# Fitting a Minibinder to a Viral Acetyltransferase

How can a small protein grip a surface where oily and aromatic side chains lie among charged ones? It must shield the nonpolar groups from water without burying charges unpaired. That is the problem posed by this site on an acetyltransferase from an unclassified Rogerhendrixvirus.

Target: MSEWVDNYEHRVDPNRSPRALELLELLEYEYIGMYGEPDPDPDGGLQRAYGAHGDTVLALYRKKAVGIAGVVLEELNGRKVATLHRMFVIYPMRGRGIASGLLRECEIGAKGLGAKALYLETGVTQTSAIALYRSHGYQPVDPFGFYADQPTSIFLGKAL

Starting binder, 64 residues: MDSKEGYEIITKELKKLIKKSKSPEKILKAMLGFDPPPKDITPEEMDELIDAYFKVMKKLKKER

In silico complex, binder last:
């Protein structure tokens, strides 16, 4: 866990929480700055990462939300799994283990929802994110979801 | 350059970007050009940087 994070808050409502909505807006600005347009995936957000079907996690520093990620329950090939979405840490707090902490907390949340594995998609140019996931035991998996046919996407997964 | 000088430069540049730019994309691109804050930054320095960061984002939201 990061020495900067006071706690991780689970089961945040990403459609109503002002702190979650603020971080998702910041992520959107960064995404548009990076790719020139919003994420076109209609299922890529955290809208369903709440209740019985998901878990949205905030990383808190001095009661401020400084990082977010969420998991959504899915079924792939007859197995109950989860997918990871919207991993984001605010610029000032990067490089301090917060993304690693969010990832571990999302694994806990997904396992608590009954998921047998956690999958994710990211761009092939996201070298820091790929290194993070690989260092936590994520490995290449078969493509899935909206970007399944895109050669610029990489798909990683880990058994829970 | 020591960590305190780096922190002050980043904070000053963020404040300038608030005054000069109405585009969140341009501000975020400029911020991505800065080095990450140093690991030995104090909690007080981190608090100031976070406050400055959110002030930038609040201004950008207001101008949209």
């Amino acid at each position: 866990m990061s020495e900067w994070v006071d706690n991780y808050e689970h089961r945040v409502d990403p459609n109503r929480s002002p702190r979650a909505l603020e971080l998702l807006e910041l992520l959107e600005y960064e995404y548009i700055g990076m790719y020139g347009e919003p994420d076109p995936d209609p299922d890529g957000g955290l809208q369903r990462a709440y209740g019985a079907h998901g878990d949205t996690v905030l990383a808190l520093y001095r009661k401020k939300a400084v990082g977010i990620a969420g998991v959504v329950l899915e079924e792939l090939n007859g197995r109950k799994v989860a997918t990871l979405h919207r991993m984001f840490v605010i610029y000032p707090m990067r490089g301090r283990g917060i993304a690693s902490g969010l990832l571990r907390e999302c694994e806990i949340g997904a396992k608590g929802l009954g998921a047998k594995a956690l999958y994710l998609e990211t761009g092939v140019t996201q070298t820091s994110a790929i290194a993070l996931y690989r260092s936590h035991g994520y490995q290449p998996v078969d493509p899935f979801g909206f970007y399944a046919d895109q050669p610029t996407s990489i798909f990683l997964g880990k058994a829970l | 350059m020591d960590s305190k000088e780096g922190y002050e430069i980043i904070t000053k540049e963020l404040k300038k970007l608030i005054k000069k730019s109405k585009s969140p994309e341009k501000i975020l691109k400029a911020m991505l050009g800065f080095d990450p804050p140093p690991k030995d930054i104090t909690p007080e320095e981190m608090d100031e940087l976070i406050d400055a960061y959110f002030k930038v984002m609040k201004k950008l939201k207001k101008e949209r």

All structures and binding effects here come from computational prediction, not laboratory measurement. Each trial alters the baseline, the best binder so far, and replacements carry forward only where stated. Residues belong to the binder unless marked as the target's.

## Trial 1

Do proline 43 to alanine and methionine 46 to tyrosine, both in helix 3, increase affinity?

Prediction: No, they reduce it. Met46 nestles among target Trp4, Tyr61, Pro92, Met93 and Arg96, while Pro43 only grazes the surface. The variant cannot be placed reliably on the target. Tyrosine may be too bulky, but neither replacement is tested alone.

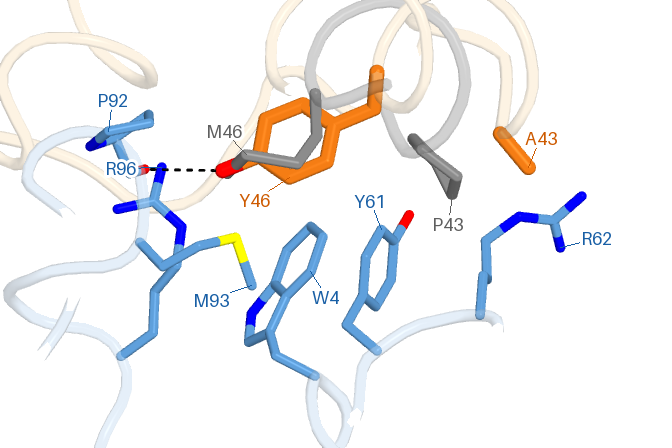
Proline 43 to alanine and methionine 46 to tyrosine, old side chains gray and new orange, with target residues including Trp4 and Tyr61 in blue. Each close-up shows one of several predicted models, with close polar atoms joined by dashes; the text goes by what most predictions agree on, which may be fewer bonds.

## Trial 2

Does glutamate 25 to alanine, in helix 2, weaken binding?

Prediction: No, binding looks unaffected. Neither side chain makes a lasting target contact, which probably explains the indifference.

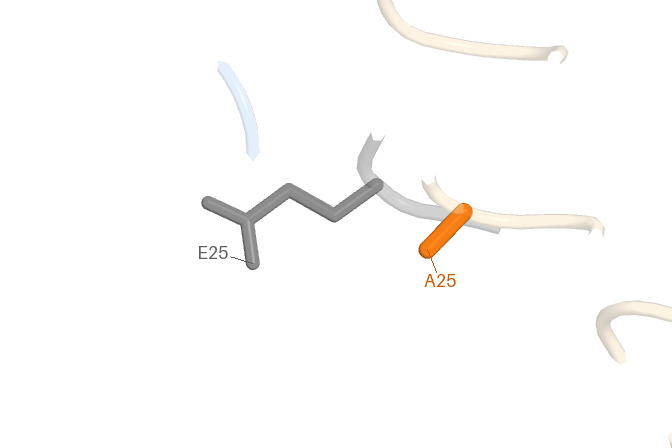
Glutamate 25 to alanine, with the old binder overlaid on the new pose and no target residue near enough to draw.

## Trial 3

Do leucine 28 to glutamine, leucine 32 to phenylalanine, aspartate 35 to proline and proline 43 to histidine reduce affinity?

Prediction: No, affinity seems to increase, and all four enter the baseline. Where proline hardly reached, His43 rests against target Trp4 and hydrogen-bonds to target Tyr61. In helix 2, Gln28 keeps leucine's contact with target Tyr29, adds target Glu30, and hydrogen-bonds to the backbone of target Leu26, which leucine's side chain cannot do. Phe32 gains a backbone hydrogen bond to target Arg94, while Pro35 preserves the loop's bond to target Tyr91. The added hydrogen bonds plausibly help, though the credit cannot be divided.

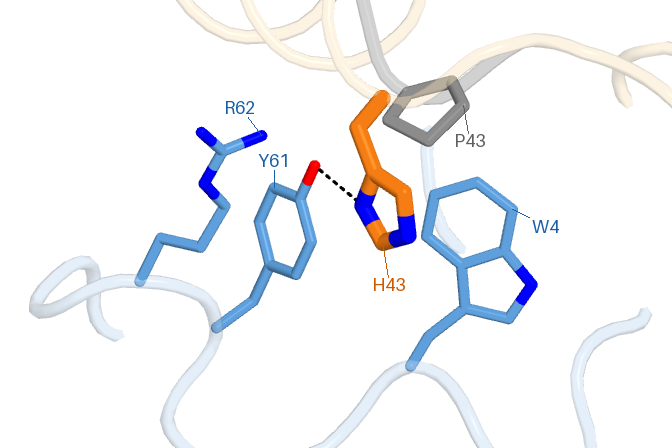
Proline 43 to histidine, beside target Trp4, Tyr61 and Arg62.

## Trial 4

Which is predicted to bind more strongly, the baseline or a variant with proline 24 to phenylalanine, phenylalanine 34 to tyrosine, leucine 49 to isoleucine and phenylalanine 54 to leucine?

Prediction: The baseline. In helix 3, Phe54 covers target Glu22, Leu26 and Ile90, whereas the smaller leucine merely brushes the first two, possibly leaving a gap. Tyr34 trades packing against target Tyr91 for a backbone hydrogen bond to it, losing the one to target Arg94. Positions 24 and 49 keep their partners.

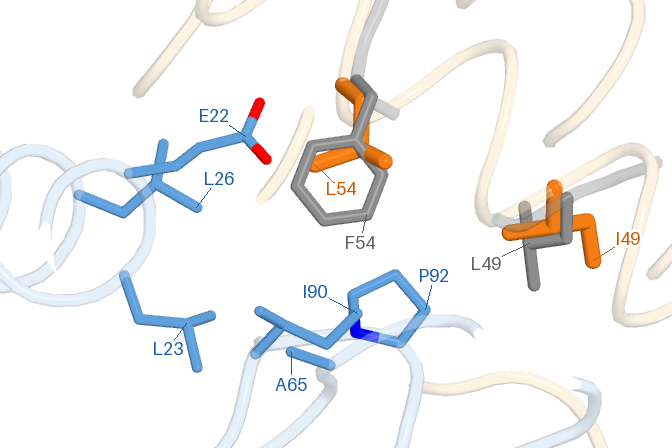
Phenylalanine 54 to leucine and leucine 49 to isoleucine, near target Leu26, Ile90 and Pro92.

## Trial 5

What is the likely effect of lysine 61 to glutamine, in helix 3?

Prediction: Likely no real change, so lysine stays. Its salt bridge with target Glu25 becomes a hydrogen bond, and glutamine also touches target Tyr29. A neutral polar partner apparently suffices.

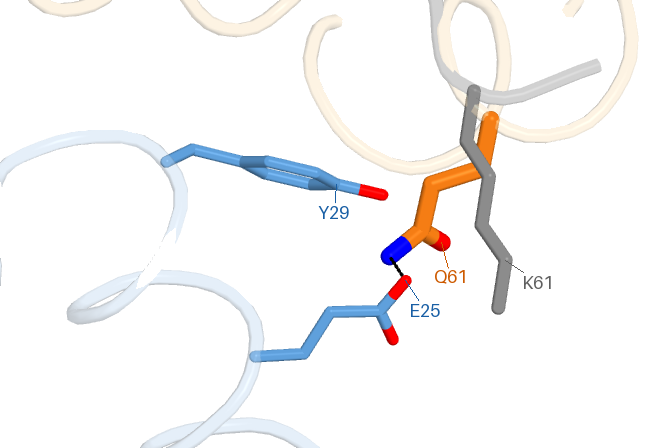
Lysine 61 to glutamine, beside target Glu25 and Tyr29.

## Trial 6

Do leucine 49 to aspartate and phenylalanine 54 to histidine raise, lower or preserve binding?

Prediction: They lower it sharply. Asp49 nearly loses target Pro92, and His54 only skims the patch phenylalanine covered. These polar side chains probably make poor covers for largely nonpolar surface.

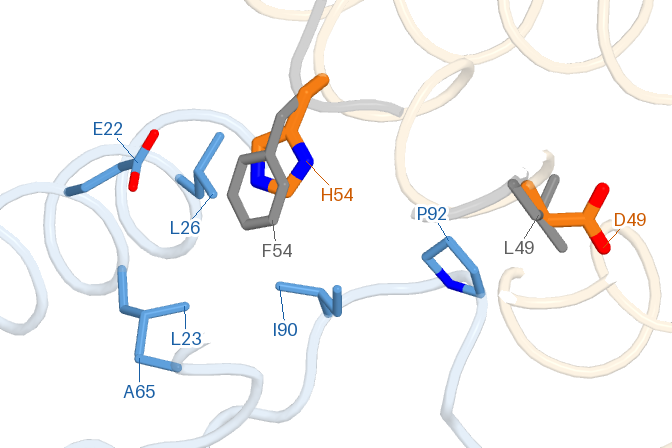
Leucine 49 to aspartate and phenylalanine 54 to histidine, near target Leu26, Ile90 and Pro92.

## Trial 7

Does tyrosine 53 to isoleucine, in helix 3, bring a gain in affinity?

Prediction: No, affinity falls. Tyrosine spans target Leu26, Ile90 and Pro92, but isoleucine reaches only the proline. This lone replacement suggests that hydrophobicity is not enough here: the ring's reach matters too.

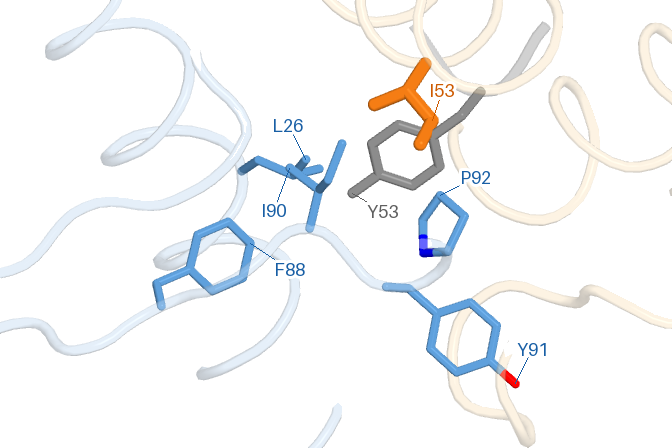
Tyrosine 53 to isoleucine, with target Leu26, Ile90 and Pro92.

## Trial 8

Do phenylalanine 34 to leucine and methionine 46 to leucine weaken binding?

Prediction: No, they strengthen it, and both join the baseline. Leu34 still lies against target Tyr91 but loses the backbone bond to target Arg94, which Pro36 now touches. Leu46 keeps all of methionine's partners except target Arg96. The contacts do not explain the gain, although the less flexible leucine may cost less to immobilize than methionine.

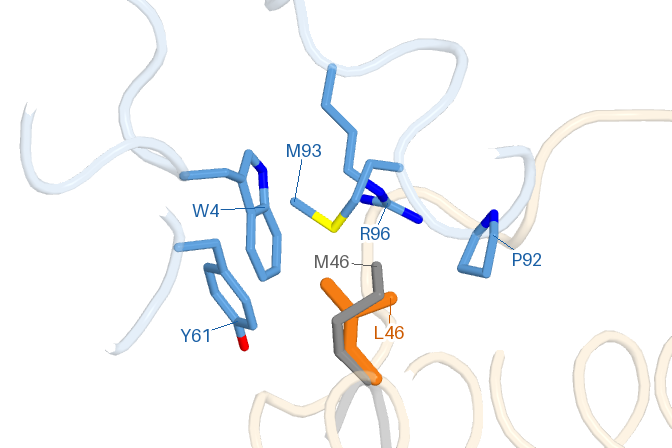
Methionine 46 to leucine, among target Trp4, Tyr61, Pro92 and Met93.

## Trial 9

Do glutamine 28 to valine and phenylalanine 54 to arginine reduce affinity?

Prediction: No, affinity seems steady, and the baseline stands. Val28 exchanges glutamine's contacts for one with target Gly33. Arg54 gives up the ring's packing but hydrogen-bonds to the backbone of target Ala65, while Phe32 settles against target Glu30 and Gly33. Gains may offset losses.

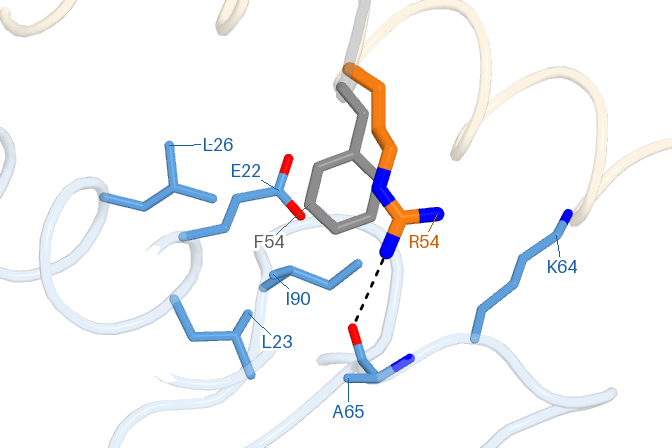
Phenylalanine 54 to arginine, near target Leu26, Ala65 and Ile90.

## Trial 10

How does a variant with proline 37 to arginine and leucine 46 to isoleucine rank against the baseline?

Prediction: The baseline is expected to bind far more strongly. In the loop, Pro37 lies against target Tyr91 and Pro92, with a backbone hydrogen bond to target Arg96. Arginine instead bonds to the backbone of target Pro92 and brings its positive charge close to target Arg96. Since Ile46 keeps leucine's partners, repulsion and lost loop packing are plausible causes.

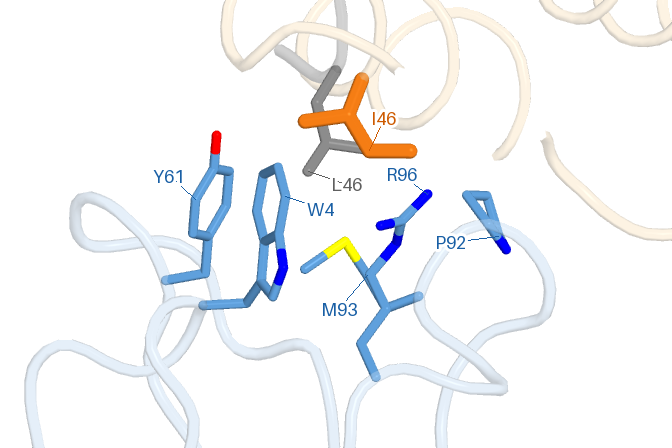
Leucine 46 to isoleucine, among target Trp4, Tyr61, Pro92 and Met93.

## Trial 11

What is the likely effect of proline 24 to glycine, isoleucine 50 to leucine, tyrosine 53 to glycine and lysine 61 to isoleucine?

Prediction: Likely a large loss in binding. No dependable bound arrangement emerges. In the baseline, Ile50 contacts target Tyr61, Ile90, Pro92 and Met93, one helical turn from Tyr53. Glycine removes that neighboring ring and may loosen helix 3, though any of the four could contribute.

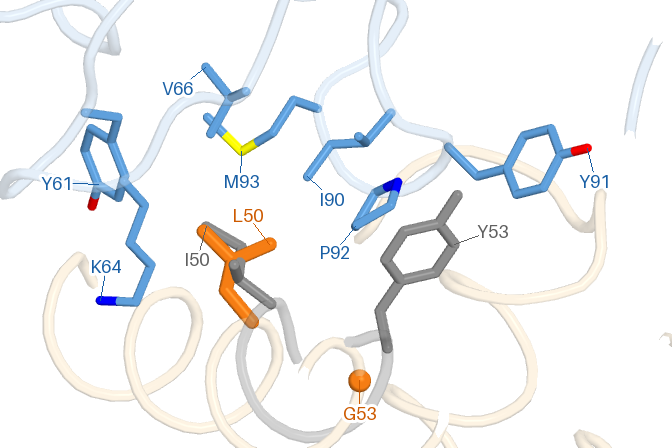
Isoleucine 50 to leucine and tyrosine 53 to glycine, with target Tyr61, Ile90 and Pro92.

## Trial 12

Do proline 36 to glutamine and proline 37 to tyrosine raise, lower or preserve binding?

Prediction: They lower it greatly. Gln36 largely loses target Arg94. Tyr37 still meets target Tyr91 and Pro92 but lacks the backbone bond to target Arg96. Because proline restricts backbone motion, the original pair may hold the loop in shape.

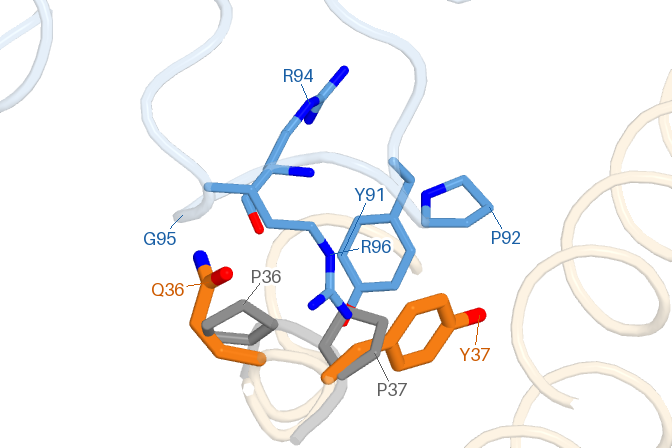
Proline 36 to glutamine and proline 37 to tyrosine, beside target Tyr91, Arg94 and Arg96.

## Trial 13

Is lysine 39 to leucine, in the loop, a gain-of-affinity replacement?

Prediction: Yes, affinity improves, making this the baseline. Lysine scarcely engages the target, whereas leucine fits against target Gly95 and Arg96 and forms a backbone hydrogen bond to the latter. Removing a positive charge near arginine probably lets the loop settle closer.

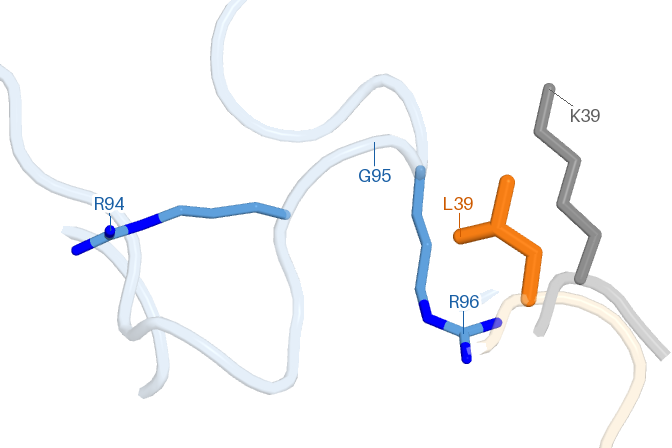
Lysine 39 to leucine, beside target Arg94, Gly95 and Arg96.

## Trial 14

Do phenylalanine 32 to tryptophan, leucine 34 to isoleucine, aspartate 51 to arginine and arginine 64 to alanine weaken binding?

Prediction: Yes, severely. In helix 3, the salt bridge from Asp51 to target Lys64 gives way to two neighboring positive charges, a likely penalty. Trp32 loses target Gly33 and Ala64 loses target Tyr29, although Ile34 adds a backbone bond to target Arg94.

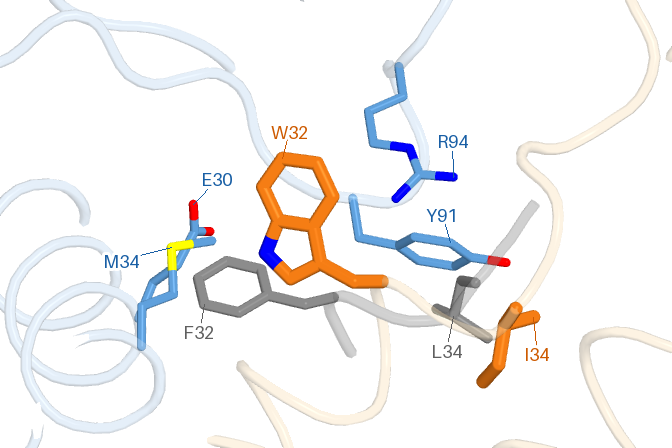
Phenylalanine 32 to tryptophan and leucine 34 to isoleucine near target Glu30, Tyr91 and Arg94, with the old binder overlaid on the new pose.

## Trial 15

Do isoleucine 10 to leucine and phenylalanine 54 to isoleucine reduce affinity?

Prediction: Yes, affinity seems to drop steeply. Leu10, in helix 1, maintains contact with target Tyr91. Ile54, however, loses target Ile90 and hardly reaches target Glu22 and Leu26. Unlike arginine earlier, it offers no hydrogen bond in exchange, which may explain the difference.

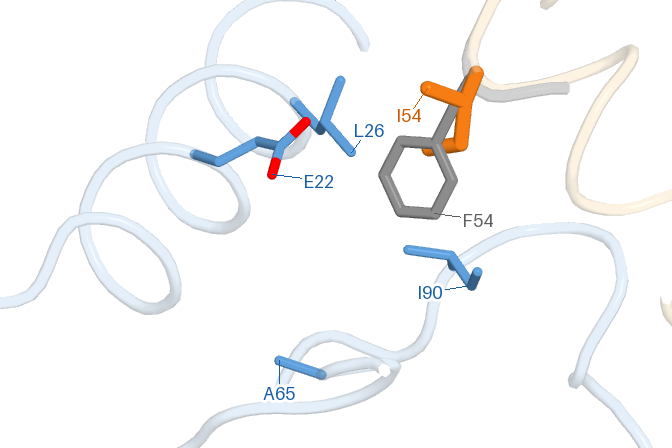
Phenylalanine 54 to isoleucine, near target Glu22, Leu26 and Ile90.

## Trial 16

Which is expected to bind more strongly, the baseline or a variant with leucine 34 to tyrosine, leucine 39 to phenylalanine, tyrosine 53 to tryptophan and phenylalanine 54 to methionine?

Prediction: The baseline, by a wide margin. Phe39 surrenders leucine's hold on target Gly95 and Arg96, Met54 misses target Ile90, and Tyr34 again swaps packing on target Tyr91 for a backbone bond. Trp53 retains tyrosine's partners, so the cost may lie with the other replacements.

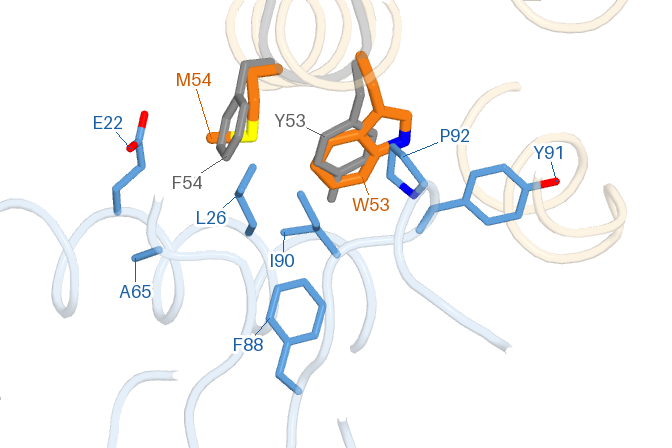
Tyrosine 53 to tryptophan and phenylalanine 54 to methionine, with target Leu26, Ile90 and Tyr91.

## Trial 17

What is the likely effect of proline 37 to isoleucine, leucine 46 to phenylalanine, leucine 49 to glutamine and lysine 61 to glutamate?

Prediction: Likely a major loss in binding. With no trustworthy placement of the variant, only the old contacts offer clues. Phe46 may crowd the space between target Trp4 and Tyr61, while Glu61 could repel lysine's former partner, target Glu25.

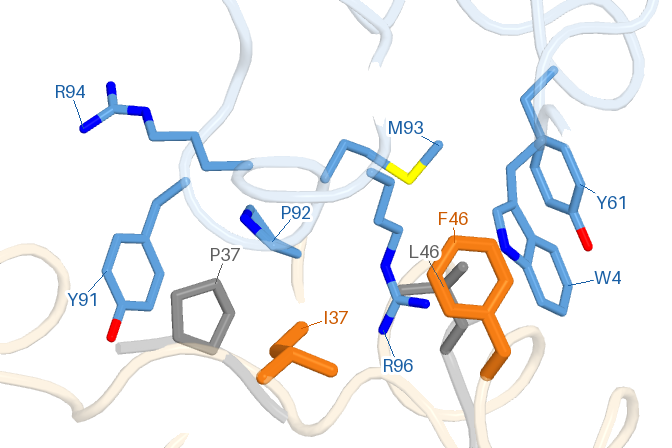
Leucine 46 to phenylalanine and proline 37 to isoleucine, with target Trp4, Tyr61 and Pro92.

## What this target wants

The best design comes from trial 13 and is predicted to bind far better than the start, with a confidently modeled interface. It carries Gln28, Phe32, Leu34, Pro35, Leu39, His43 and Leu46.

Final binder: MDSKEGYEIITKELKKLIKKSKSPEKIQKAMFGLPPPPLDITHEELDELIDAYFKVMKKLKKER

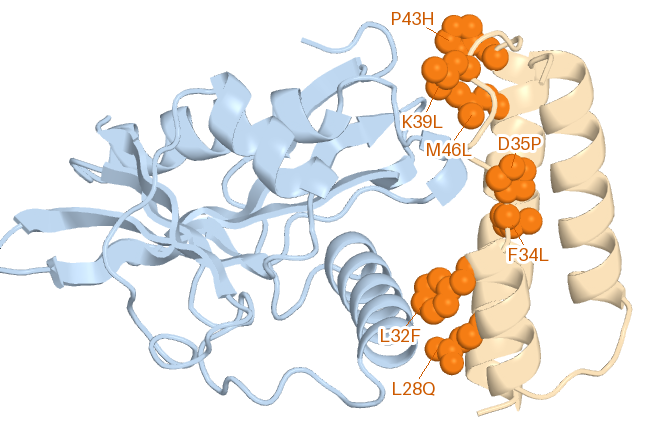
The final complex, target pale blue and binder pale orange, with side chains that differ from the start as orange spheres.

The predictions favor a nonpolar face on helix 3: Leu46, Leu49 and Ile50 around target Pro92, then aromatic rings at 53 and 54 over target Leu26 and Ile90. Polar partners border it, with His43 meeting target Tyr61, Asp47 and Asp51 pairing with target Arg62 and Lys64, and lysine or glutamine at 61 facing target Glu25. They also favor a proline-rich loop that makes backbone hydrogen bonds to target Tyr91 and Arg96, with leucine at 39.

The predictions disfavor aromatic rings at 46, smaller side chains at 53 or 54, loss of the loop prolines, and positive charges beside target Lys64 or Arg96. The preferences at 39 and 53 rest on single replacements and are the clearest, while most others are inferred from combinations.